An arginine on a helix of the target, ribulose-phosphate 3-epimerase from leotiomyceta, marks one edge of this site, where aspartates of a 69-residue minibinder meet it. The structures and outcomes described here come from a structural model and are plausible predictions that no experiment has checked.

Target: MAPSAIIAPSILSADFATLGQACSRTIEQGADWLHVDIMDGHFVPNLTFGPPVVAKIRSHVDKPTQSYGRGTFDCHMMIAEPKKWVKEFKKAGCDLYCFHYEAASSTAAESPEGKSDEKTSPRELIRYIHDQGMLAGIAIKPATKVDVLWDVLDAKDAKERPDVSAKNGSHDQQMTRVAQLT

Starting binder: MSISEQVEAVLSDDDDDDDDDDDEKMRRVIRLLRDWAEKVQEENPSLSKHHFIAVDFGFGFVVYLRPPR

Predicted starting complex, target first:
């Protein structure tokens, strides 16, 4: 029987001095996934974790034995260059790579030196994430209209469709989004 | 009382500072959120058919609403 819903506590709320033990205990208390907020100081004005921290946490929490399984690392990538870090987070133990639409559709590398080879589209990035063996998520900021997601949700190729979609905001705003997508 | 208010009440309870209290708070919040999600899924049987929809609560929890079977 598949679980009715997935509960994913954020590790930002944990005591970072004992993060591995905190994550292990969270799973023991009945959590399904761990929600890992990755912030790079460019896409958002805060810094959190990188691949070395994720790898250390992974050593305290076994990888899931099946897709969507207990112990999934749900990495929310609030980063300006989401394509750039896909392989490093796979190697660190990420199971779900959730990028922001705004970062995948923008000129996040706004340098005139041209980081165009790091540019992507949401569909291309979803396919790349899947090719690396991870689940793909897509998130939008509160001000971004839900309508932007239909391009990827309606993709004919399943490899270009996200496994998860999200909109930041209060749960009331989230429930409005749920109604709009059904 | 909204689900967010119920969760915030559990998290703000300062009766005890030991690890067992934090574990109990975690269990209580997970139970509240799971019960809430079951109700939402029952009330909205036509939720997305192809992917999970994330609801990000501002108190450090994300709940994924599964597609109907």
């Amino acid at each position: 029987m598949a679980p009715s819903a997935i509960i994913a506590p954020s590790i930002l709320s944990a005591d970072f001095a004992t993060l591995g033990q905190a994550c292990s205990r969270t799973i023991e208390q009945g959590a399904d996934w761990l929600h890992v907020d990755i912030m790079d100081g460019h896409f958002v004005p805060n810094l959190t974790f990188g691949p070395p921290v994720v790898a250390k946490i992974r050593s305290h929490v076994d990888k899931p034995t099946q897709s969507y399984g207990r112990g999934t690392f749900d990495c929310h990538m609030m980063i300006a260059e989401p394509k750039k870090w896909v392989k490093e987070f796979k190697k660190a133990g990420c199971d779900l790579y959730c990028f922001h639409y705004e970062a995948a559709s923008s000129t996040a590398a706004e340098s005139p030196e041209g980081k165009s080879d790091e540019k992507t589209s949401p569909r291309e990035l979803i396919r790349y994430i899947h090719d690396q063996g991870m689940l793909a998520g897509i998130a939008i900021k509160p001000a971004t209209k839900v309508d932007v997601l239909w391009d990827v949700l309606d993709a004919k190729d399943a490899k270009e469709r996200p496994d998860v979609s999200a909109k930041n905001g209060s749960h009331d705003q989230q429930m409005t989004r749920v109604a709009q997508l059904t | 009382m909204s689900i967010s208010e119920q969760v915030e009440a559990v998290l703000s309870d300062d009766d005890d500072d030991d690890d067992d209290d934090d574990d109990e708070k975690m269990r209580r919040v997970i139970r509240l959120l799971r019960d809430w999600a079951e109700k939402v899924q029952e009330e909205n049987p036509s939720l997305s058919k192809h992917h999970f929809i994330a609801v990000d609560f501002g108190f450090g929890f994300v709940v994924y609403l599964r597609p109907p079977r």

The binder's second helix runs past that arginine, target Arg25, and across target Ile7. Its first strand pairs with the target backbone at Ser165, and its second with the backbone from Ile6 to Ser10. Each candidate is made from the running best and compared with it.

## Candidate 1: position 62

Mutating Val62 to Asn, in the binder's second strand, is predicted to weaken binding. Both residues hydrogen-bond through the backbone to target Ala8 and rest against target His35. Asparagine gains no partner for its amide and is a poorer strand former, which may be the cost. The starting design stays.

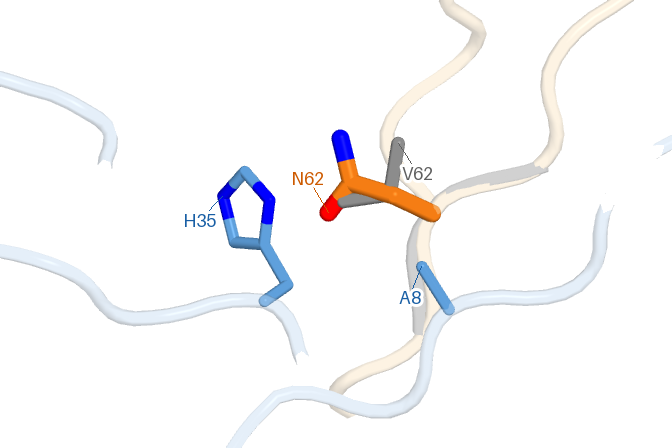
Val62 to Asn beside target Ala8 and His35, with the old side chain gray, the new one orange and target residues blue. Dashes in these pictures mark polar contacts in a single prediction; a bond that most other predictions lack is treated as absent in the text.

## Candidate 2: position 36

Trp36 to Phe, in the binder's second helix, is inferior by the score and is dropped. Tryptophan lies against target Met175, whereas the smaller ring finds no lasting partner, probably for lack of reach. Binder Met26 also slips off target Pro9 and Thr26.

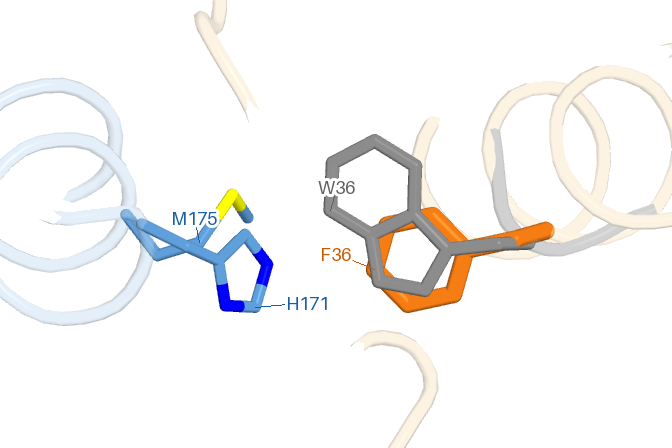
Trp36 to Phe, with target His171 and Met175.

## Candidate 3: positions 37 and 54

Ala37 to Gln in the second helix and Ala54 to Met in the first strand are together predicted to diminish binding greatly. Ala37 only grazes target Ala5, while Ala54 pairs with target Ser165 and sits against Ala166. With the longer side chains, the model cannot place the binder reliably. Crowding at either position is plausible, and neither mutation is kept.

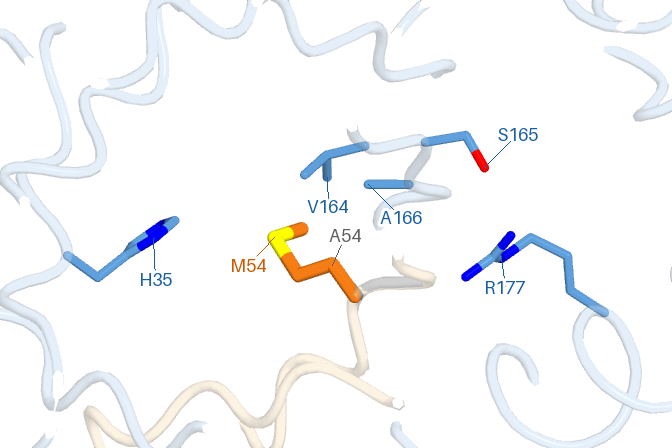
Ala54 to Met, with target His35, Val164, Ser165, Ala166 and Arg177.

## Candidate 4: position 33

With Leu33 to Met in the second helix, predicted binding weakens. Either side chain contacts target Ile7, but the helix's other contacts change: binder Asp23 and Ile30 engage target Gln29 more, while binder Met26 leaves target Pro9 and Thr26. Branched leucine may seat the helix better than flexible methionine, and it stays.

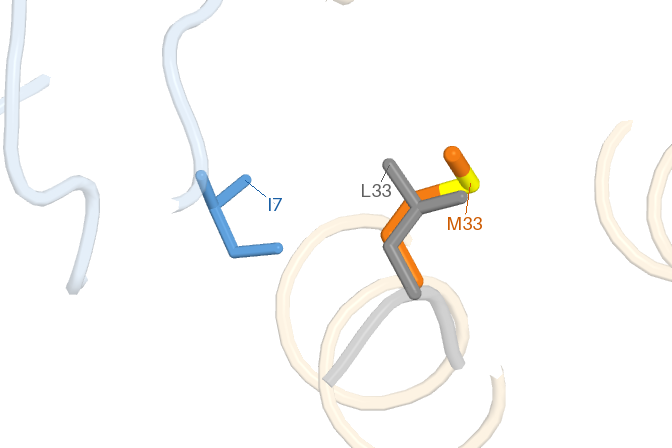
Leu33 to Met beside target Ile7.

## Candidate 5: position 56

Asp56 to Trp, in the first strand, leaves the score about level. Aspartate hardly reaches the target, whereas tryptophan spreads over target His35, His76, Ala139 and Ala166 to Asn168. Binder Met26 again loses target Pro9 and Thr26, perhaps offsetting the added burial. The mutation is not adopted.

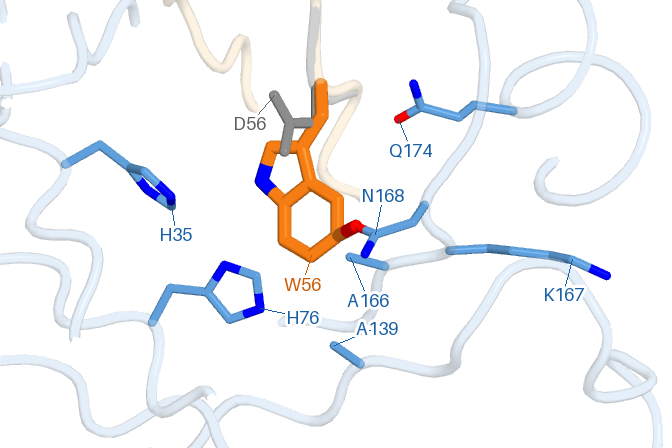
Asp56 to Trp, with target His35, His76, Ala139, Ala166, Lys167 and Asn168.

## Candidate 6: position 64

Tyr64 to Ile, in the second strand, is predicted to strengthen binding. Tyrosine touches target Ile6, Ala8, Trp33 and Val164 and hydrogen-bonds to Asp74. Isoleucine keeps only the packing on Ile6 and Trp33 and the backbone bond to Ile6. Binder Phe52 now reaches target Val164, although binder His51 loses its hold there. A compact, beta-branched residue probably suits this strand and leaves room for its neighbours. This becomes the running best.

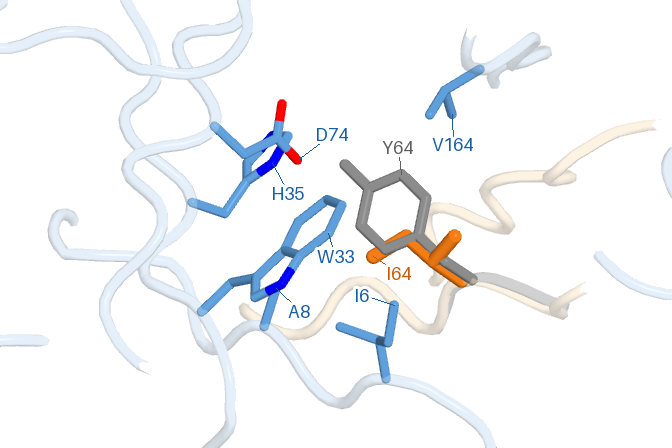
Tyr64 to Ile, with target Ile6, Ala8, Trp33, Asp74 and Val164.

## Candidate 7: position 66

Changing Arg66 to Tyr, in the loop after the second strand, gives a candidate that is inferior by the score. Arginine lies along target Pro3 and Ile6, but tyrosine merely brushes Ser4. The stiff ring may be unable to follow the target chain, and arginine is retained.

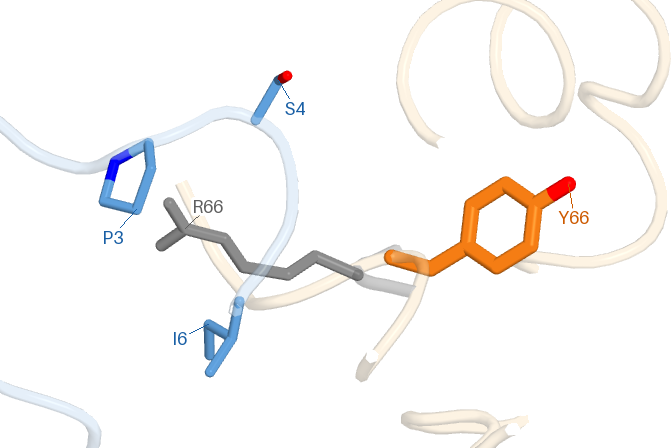
Arg66 to Tyr, with target Pro3, Ser4 and Ile6.

## Candidate 8: positions 19 and 26

Asp19 to Gly and Met26 to Ser, both in the second helix, are predicted to diminish binding. Glycine gives up the salt bridge to target Arg25. Serine abandons methionine's packing on target Pro9 and Thr26 and scarcely meets Gln29. Either loss could be responsible, as could glycine's tendency to loosen a helix. Both mutations are discarded.

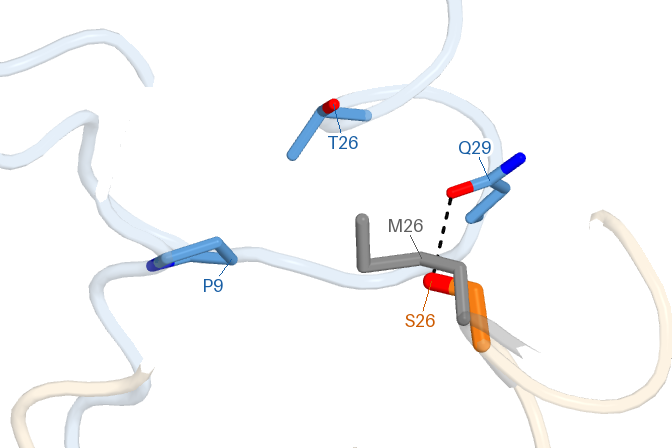
Met26 to Ser, with target Pro9, Thr26 and Gln29.

## Candidate 9: positions 47 and 62

Leu47 to Ile, in the loop before the first strand, combined with Val62 to Asn leaves predicted binding essentially unchanged. Isoleucine keeps target Met175 but loses Val178 and Ala179. This time Asn62 hydrogen-bonds to target His35 and Asp74, which may pay for burying its amide. Leu47 to Ile and the inherited Ile64 both distinguish this from candidate 1, so the cause is open. The running best stands.

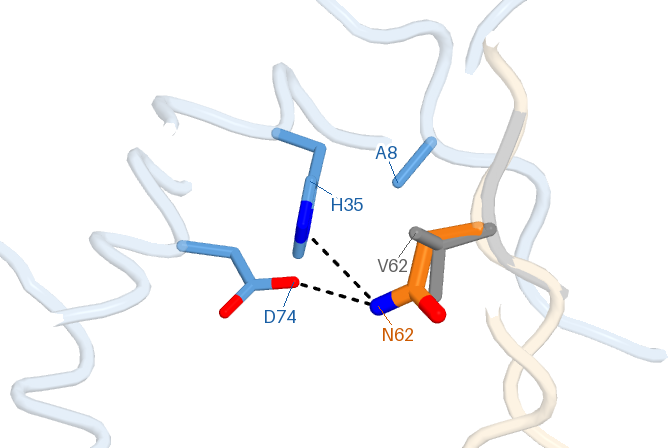
Val62 to Asn, with target Ala8, His35 and Asp74.

## Candidate 10: positions 57 and 62

Pairing Phe57 to Gln, in the first strand, with Val62 to Asn is far inferior by the score. The binder adopts a different pose. Position 57 moves from target His171 to Ser10 and Leu12, and position 62 leaves target Ala8 to pair with Lys167. Making both hydrophobic positions polar may undo the strand arrangement, though their shares cannot be separated. Neither is carried forward.

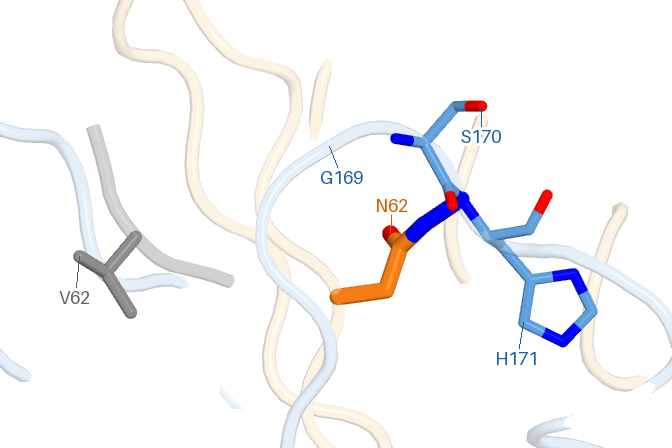
Val62 to Asn near target Gly169, Ser170 and His171, with the old binder laid onto the new pose.

## Candidate 11: positions 23 and 61

Predicted binding weakens sharply with Asp23 to Gln in the second helix and Phe61 to Leu in the second strand. Glutamine still touches target Gln29 but cannot form aspartate's salt bridge to target Arg25. Leucine still meets target Pro9, without the flat ring that suits proline. These modest contact changes do not fully explain so large a drop, and the pair is rejected.

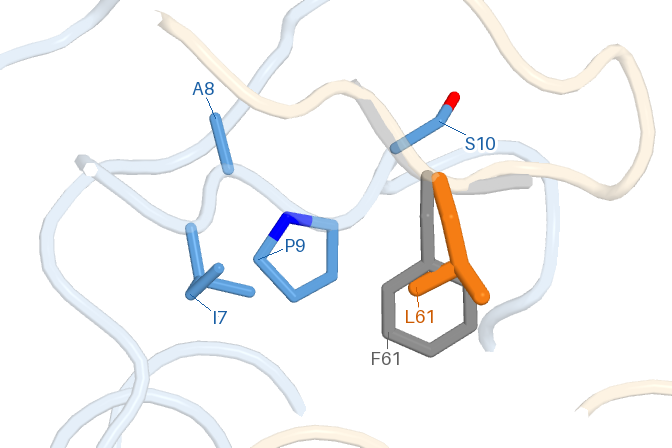
Phe61 to Leu, with target Ile7, Ala8, Pro9 and Ser10.

## Candidate 12: position 63

Val63 to Arg, in the second strand, is predicted to diminish binding severely. Valine packs against target Ile7. In a shifted pose, arginine instead pairs with target Ile6, touches Trp33 and forms a salt bridge to Asp74. Binder Phe59 pairs with target Ser10, suggesting that the strand slides by one residue to keep the charge off Ile7. Binder Phe52 also loses its backbone bond to target Ser165. Valine stays.

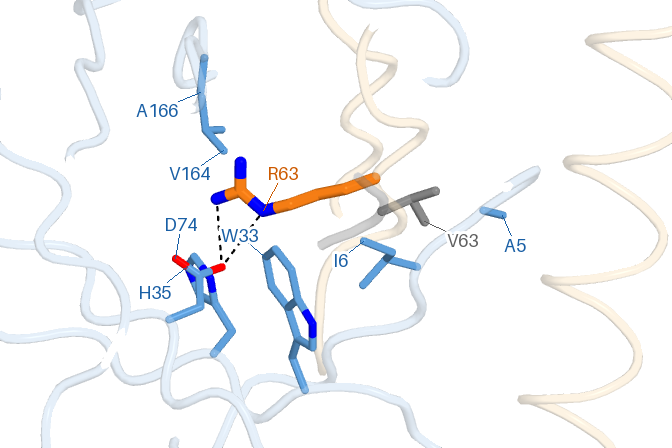
Val63 to Arg, with target Ala5, Ile6, Trp33, His35 and Asp74.

## Candidate 13: positions 55 and 59

Val55 to Met in the first strand, with Phe59 to Thr in the turn that follows, scores much like the running best. Methionine gives up valine's contact with target His171 and only skims Lys167, while position 59 has no stable partner either way. New backbone bonds from binder Ala54 and Asp56 to target Lys167 and Gly169 may compensate. The pair is not kept.

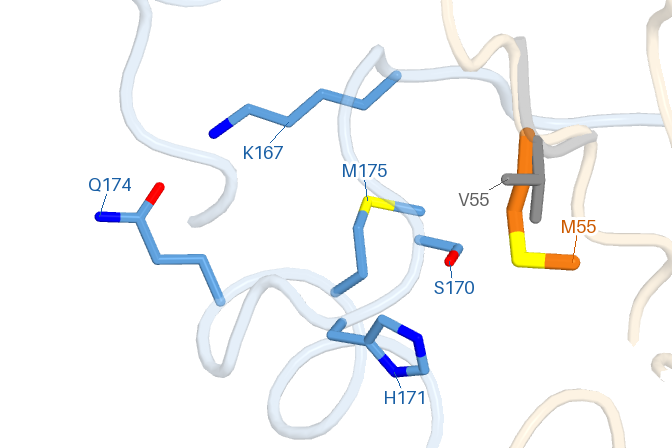
Val55 to Met, with target Lys167, Ser170, His171, Gln174 and Met175.

## Candidate 14: position 19

Asp19 to Glu, in the second helix, makes no appreciable difference to predicted binding. Glutamate preserves the salt bridge, backbone hydrogen bond and packing with target Arg25, so either acid appears to serve. Aspartate remains.

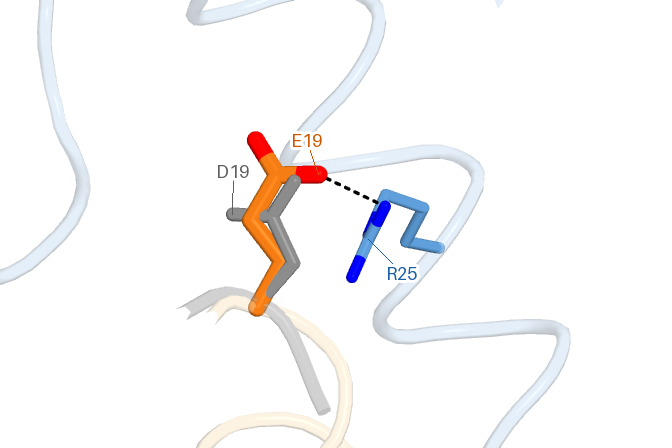
Asp19 to Glu beside target Arg25.

## Candidate 15: positions 46 and 55

Ser46 to Glu in the loop before the first strand, with Val55 to Phe, is predicted to boost binding. Position 46 stays peripheral, grazing target Ala179 instead of Thr182. Phenylalanine trades valine's contact with target His171 for Gly169, Ser170 and Met175, the last of which binder Trp36 releases. Binder Ala54 gains a backbone bond to target Lys167, and binder Gln41 a hydrogen bond to target Ser4. The ring's broader packing is the likelier cause, but neither mutation is tested alone. Both enter the running best.

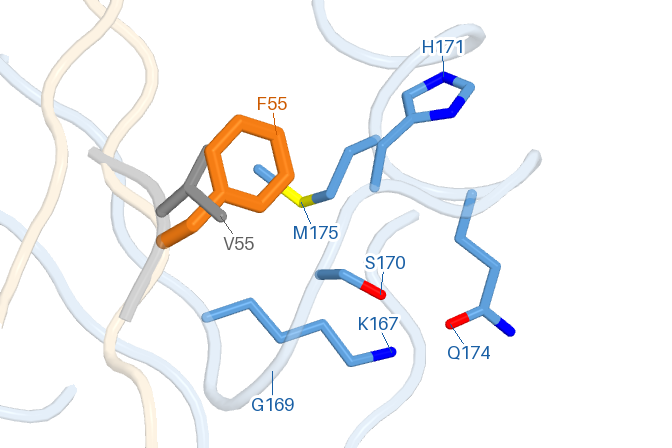
Val55 to Phe, with target Lys167, Gly169, Ser170, His171 and Met175.

## Candidate 16: positions 30 and 66

Ile30 to Phe in the second helix, together with Arg66 to Glu, is inferior by the score. Phenylalanine keeps target Ile7, Gly30 and Ala31 and adds Pro9 and Gln29, while binder Met26 loses target Pro9 and Thr26. Glutamate retains arginine's contacts and adds a hydrogen bond to target Ser4. The ring may displace Met26, though the charge reversal could also matter. Neither is adopted.

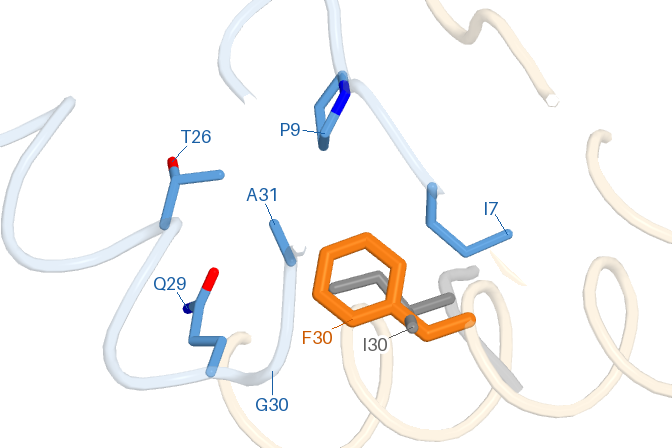
Ile30 to Phe, with target Ile7, Pro9, Thr26, Gln29, Gly30 and Ala31.

## What the target wants

The overall best is candidate 15, which carries Ser46 to Glu, Val55 to Phe and Tyr64 to Ile. It is superior to the start by the score, and its interface is predicted with confidence.

Final binder: MSISEQVEAVLSDDDDDDDDDDDEKMRRVIRLLRDWAEKVQEENPELSKHHFIAFDFGFGFVVILRPPR

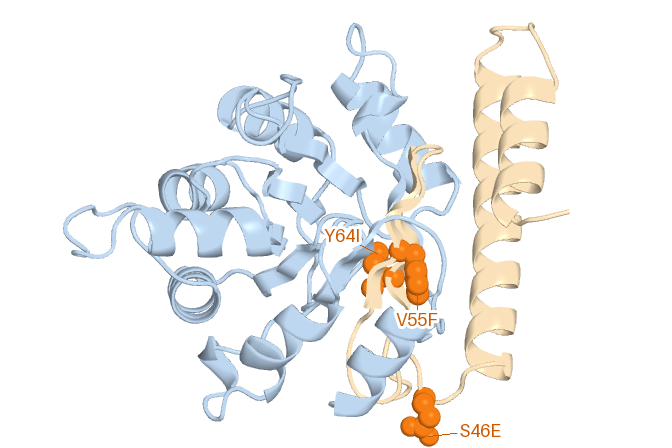
The final complex, with the target pale blue, the binder pale orange and side chains that differ from the start as orange spheres.

The predictions favor a binder whose strands pair with target Ser4 to Ser10 and Ser165 to Gly169. The second strand does best with compact hydrophobic residues: Val62 by target His35, Val63 on target Ile7 and Ile64 against target Ile6 and Trp33. Evidence from paired mutations suggests a small residue at binder position 54 and aromatic rings at 55, 57 and 61.

On the binder's helix, the model favors acids at 19 and 23 facing target Arg25, with Met26, Ile30 and Leu33 covering the surface around target Ile7 and Pro9. Trp36 and Arg66 are worth keeping. It disfavors a long, charged residue at 63, an unpartnered polar group at 62 and, tentatively, extra bulk at 30, 37 or 54. Added contacts alone are a poor guide to predicted binding, especially when the helix or strands move to make them.